Q: The target is a LysM domain-containing protein from Brevibacillus: MNYVVQPGDTLNAIAARFGVPVQELIRVNNIPAPYYIYIGQTIWVPVRQPGPPQPPRDDVDRRIRRLNERMDRAERNIRELDRRVDRLETRVTRLEARPRPRT

The starting design is a 90-residue minibinder: SEEEEEEVEKLIEELGKIQEKVQKEALKEVKGVKSLKGLRKLMEKAGKKFQKKFEEMTKGKEVSPELEDAFLNFSQDLFAELYKEFFANQ

Where do they meet?

A: The binder's second and third helices lie mainly against target loops at P7 to T10 and A33 to I39, along with the target's helical residues L11, N12, V22, Q23 and I26. None of these binders has been made or assayed, so all structures and outcomes are predictions.

Q: What does E68D do in the binder's third helix?

A: The calculation rates it about the same, so the starting design stays. E68 hydrogen-bonds to target Y35, while aspartate, one carbon shorter, finds no lasting partner. That bond seems to contribute little.

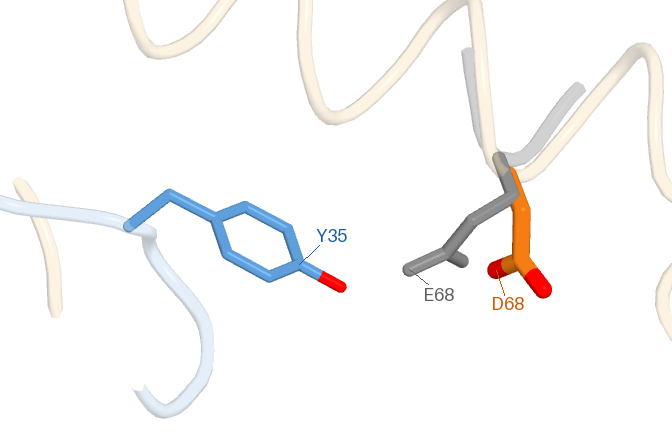
E68D beside target Y35, with the old side chain gray, the new one orange and the target blue. In every panel, a dashed line is a polar contact in that particular model; the discussion ignores those that don't recur across predictions.

Q: And F79I+Y83L, further along that helix?

A: This candidate is strongly disfavored. Binder F79 rests against target P34 and Y36, while Y83 contacts target G8 and I39 and hydrogen-bonds to the I37 backbone. The variant cannot be placed reliably. Losing two broad rings and a hydroxyl may be why, though neither change is isolated.

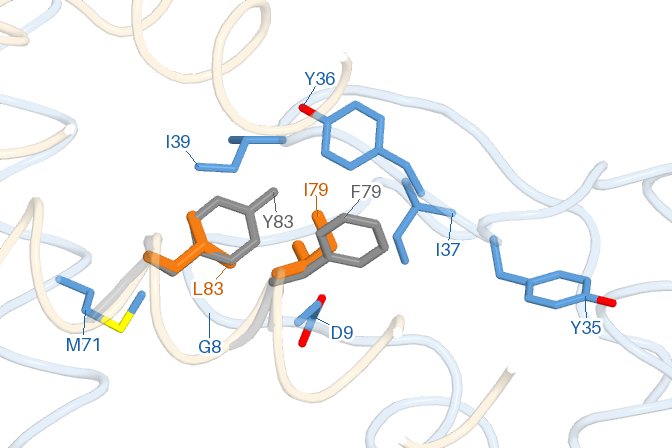
F79I+Y83L laid onto the earlier pose, near target G8, Y36, I37 and I39.

Q: What about Q76W, in the middle of the third helix?

A: The calculation disfavors it heavily. Q76 fits against target T10, L11 and N12 and hydrogen-bonds to the backbones of L11 and Y35. With tryptophan, the binding arrangement is uncertain. Its bulky ring probably cannot replace an amide that both donates and accepts hydrogen bonds.

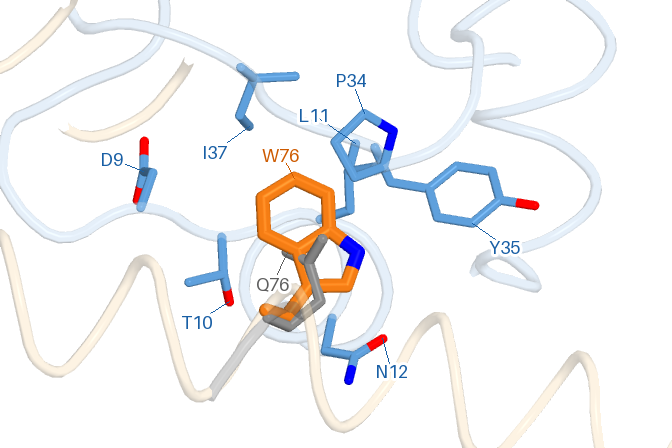
Q76W on the earlier pose, with target T10, L11, N12 and Y35.

Q: How does Q51I fare, in the second helix?

A: It is disfavored. Q51 lies against target A33 and P34, and isoleucine yields no dependable complex. Those nonpolar neighbors might seem to suit isoleucine, so the contacts do not explain the loss.

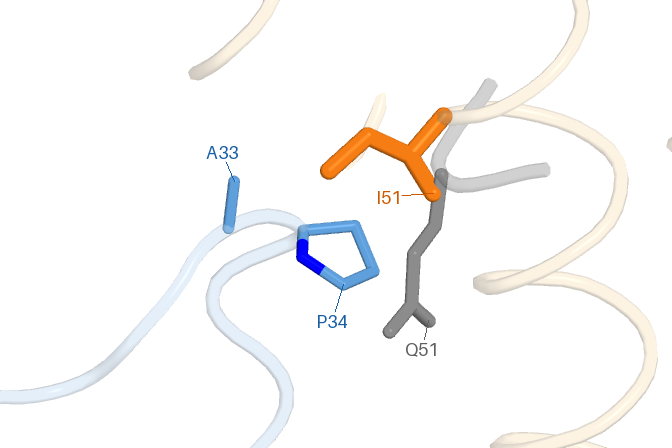
Q51I beside target A33 and P34.

Q: And A80V, in the third helix?

A: That is disfavored too. A80 only grazes target T10, and with valine the binder's placement is unclear. A branched side chain may crowd this spot, and valine also suits helices less well.

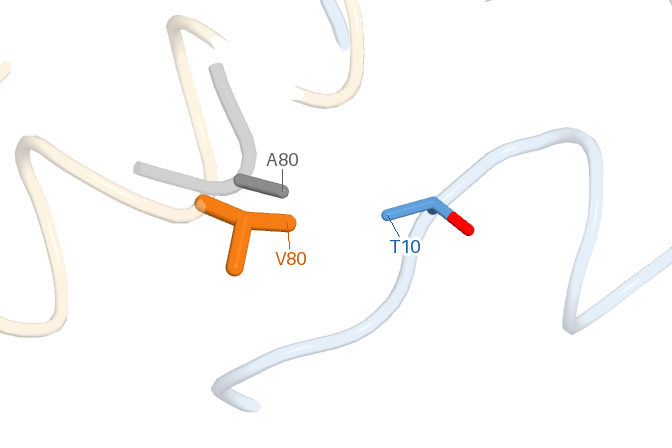
A80V next to target T10.

Q: What happens with Q76A?

A: It is disfavored by a wide margin, with no clear docking. Alanine cannot make glutamine's hydrogen bonds to the target's L11 and Y35 backbones. Since small and large replacements both lose badly, the amide and its reach probably matter.

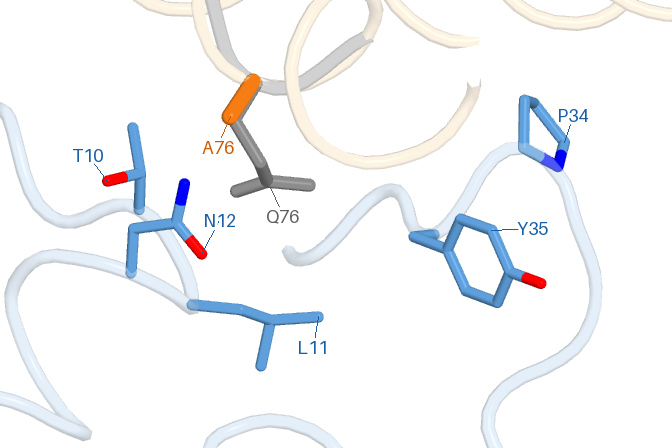
Q76A on the earlier pose, with target L11, N12 and Y35.

Q: How about L72R, one helical turn earlier?

A: The calculation disfavors it. L72 sits on a hydrophobic patch of target V22, I26 and Y35, whereas the arginine variant has no well-defined fit. Burying a charge there is likely costly.

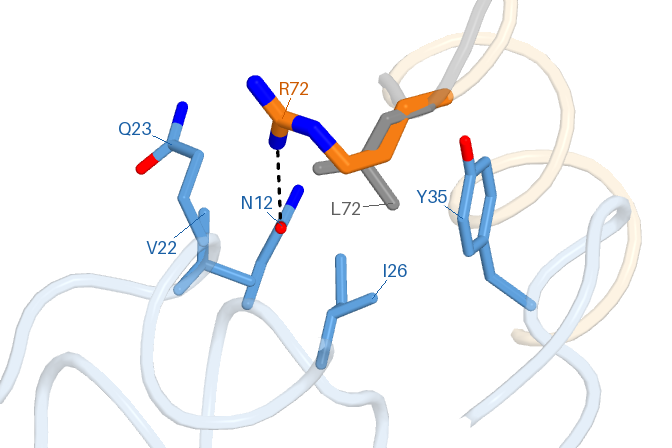
L72R near target V22, I26 and Y35.

Q: What does G47Y do in the second helix?

A: It is strongly disfavored. G47 just brushes target P34, and tyrosine leaves the complex unresolved. The gap is plausibly too narrow for an aromatic ring.

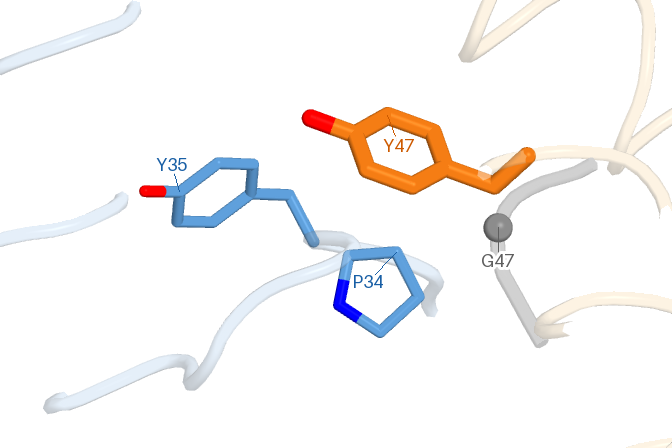
G47Y beside target P34 and Y35.

Q: And F79E?

A: Again the candidate is heavily disfavored, without a trustworthy pose. A short, charged side chain replaces the ring lying against target P34 and Y36, which suggests that this surface needs nonpolar or aromatic cover.

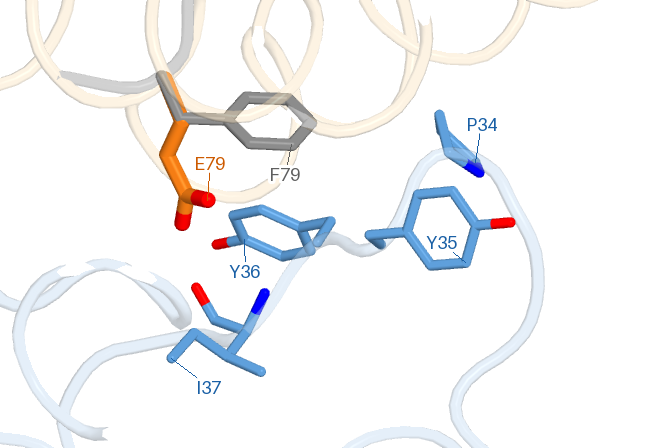
F79E on the earlier pose, near target P34, Y35 and Y36.

Q: What comes of G47S+F79R?

A: The pair is strongly disfavored. Both original residues border target P34, and their replacements cannot be located with confidence. Trading the ring for a charge may hurt as it seems to in F79E, but serine's share is unknown.

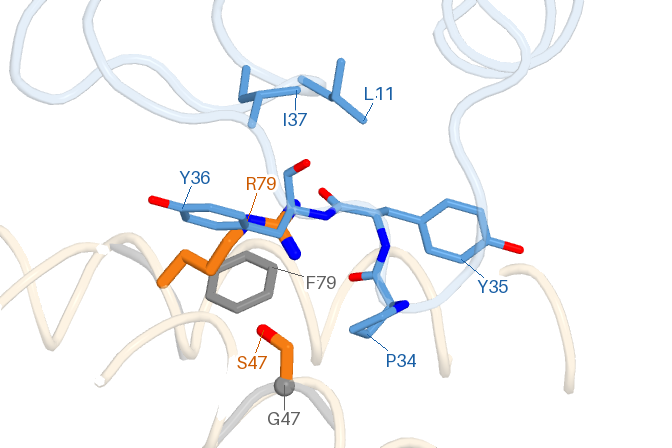
G47S+F79R on the earlier pose, with target P34, Y35 and Y36.

Q: And D69E+Y83D, toward opposite ends of the third helix?

A: It comes out about even, so the starting design is still the best design so far. Binder position 69 loses its hydrogen bond to target Q23. In a shifted pose, D83 bonds to the target's G8 backbone, replacing tyrosine's packing and its bond to I37. Either the old contacts are dispensable or the new arrangement compensates.

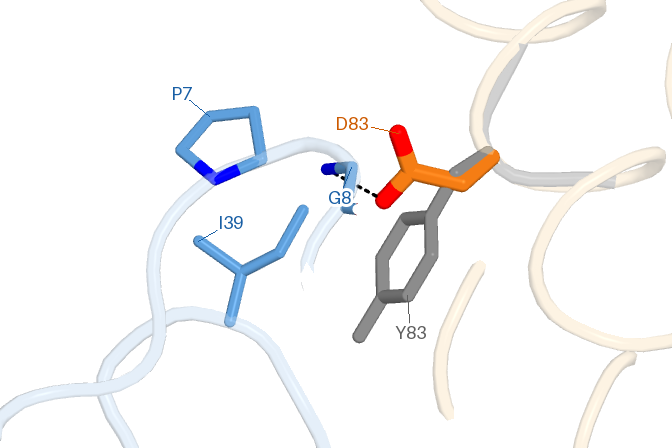
Y83D near target P7, G8 and I39, with the old binder laid onto the new pose.

Q: What about G47A?

A: The calculation strongly favors it, making this the best design so far. Alanine settles against target P34, which glycine hardly reaches. The binder shifts, and its F79 trades contact with target P34 for Y35. A methyl group seems to fill a gap too small for tyrosine, and it may also steady the helix.

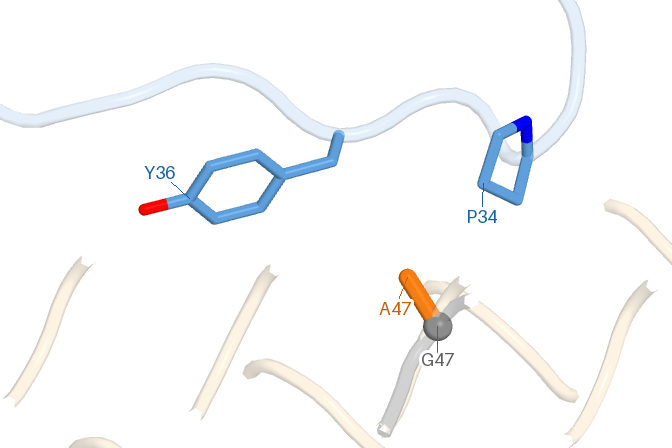
G47A beside target P34 and Y36, with the old binder laid onto the new pose.

Q: With A47 kept, how does E44K+Q51H do in the second helix?

A: It is neither favored nor disfavored, and is not carried forward. The pose moves, but K44 still meets target Y36, and H51 still meets target A33 and P34. Keeping those partners may explain the tolerance, even with a reversed charge.

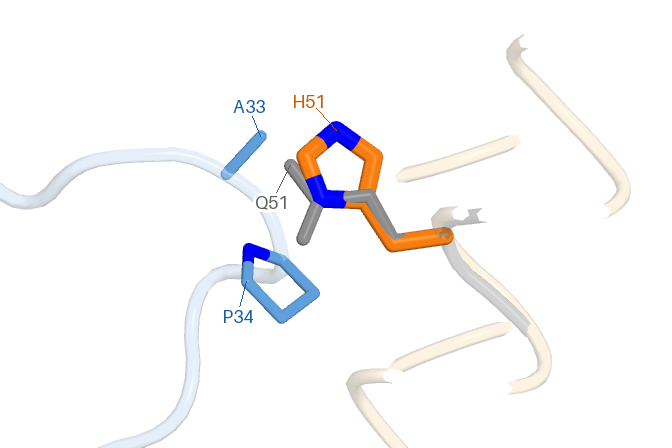
Q51H beside target A33 and P34, with the old binder laid onto the new pose.

Q: And A70V+L72W, in the third helix?

A: This pair is sharply disfavored and gives no reliable complex. Binder A70 has no persistent target contact, while L72 occupies the target's V22, I26 and Y35 patch. Tryptophan may overfill it, though valine could also weaken the helix.

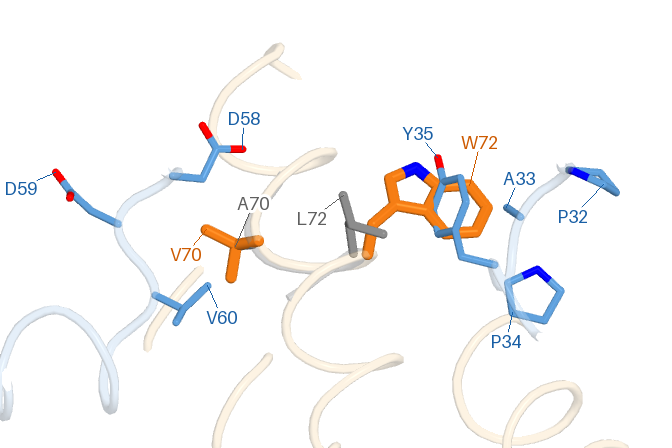
A70V+L72W on the earlier pose, with target residues including A33, P34 and Y35.

Q: How does R40Q+E44K fare, in the second helix?

A: It is favored, and both changes join A47 in the best design so far. R40 leans on target Y38, whereas Q40 lies against target I39 and hydrogen-bonds to its backbone. Position 44 lets go of target Y36, and the shifted binder brings its L36 against target P7. The new backbone bond is a plausible reason, but neither change appears alone.

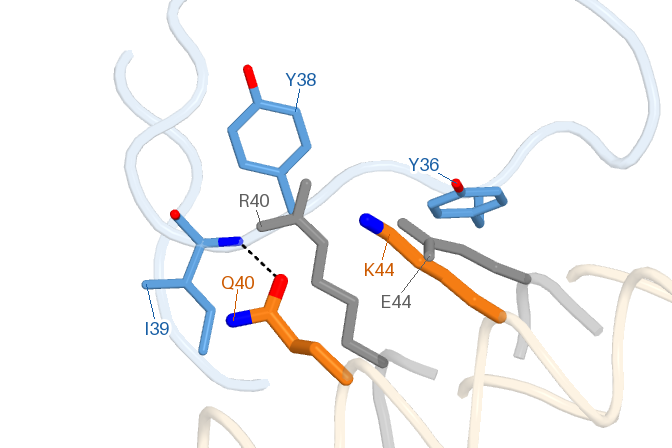
R40Q+E44K near target Y36, Y38 and I39.

Q: What does Q51H+F79Y do on that background?

A: The calculation favors it, and both changes are kept. H51 retains glutamine's contacts with target A33 and P34. As the pose adjusts, Y79 stays against target Y36, gives up packing with Y35 and hydrogen-bonds to the P34 backbone. Keeping the ring while adding a hydroxyl may explain the gain, although histidine could contribute.

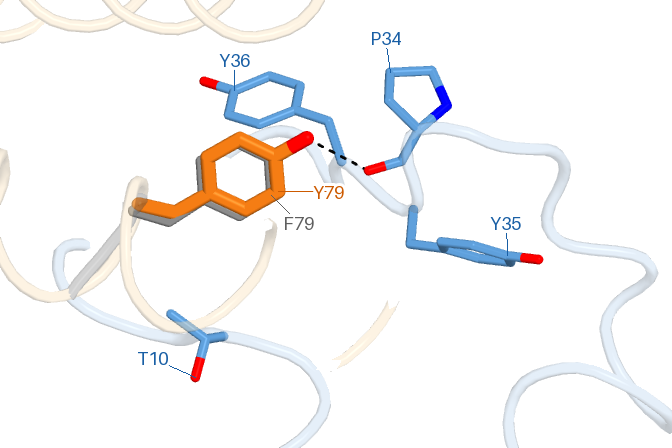
F79Y near target P34, Y35 and Y36, with the old binder laid onto the new pose.

Q: Which design is best overall?

A: The one carrying R40Q+E44K+G47A+Q51H+F79Y, which is strongly favored over the start and has a confidently predicted interface. Its K44 now rests against target Y38.

Its sequence is: SEEEEEEVEKLIEELGKIQEKVQKEALKEVKGVKSLKGLQKLMKKAAKKFHKKFEEMTKGKEVSPELEDAFLNFSQDLYAELYKEFFANQ

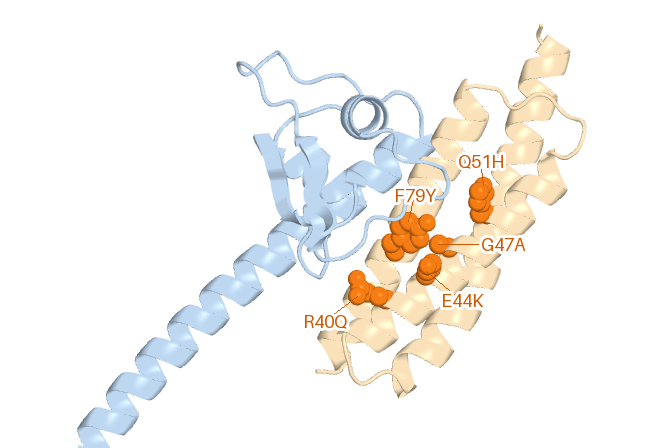
The final complex, with the target pale blue, the binder pale orange and the changed side chains as orange spheres.

Q: So what does this target want from a binder?

A: The predictions favor snug packing around target P34, Y35 and Y36, together with hydrogen bonds to the target's backbone. On the binder's third helix, that means glutamine at 76 for the backbone bonds, leucine at 72 for the hydrophobic patch, and an aromatic ring at 79, with tyrosine favored alongside H51. On the second helix, alanine at 47 gives the clearest single gain, and glutamine at 40 is favored together with K44.

Binder positions 44, 68, 69 and 83 appear more forgiving, though mostly on evidence from paired changes. The predictions argue against charge at 72 or 79, a large ring at 47, isoleucine at 51, valine at 80, and replacing Q76.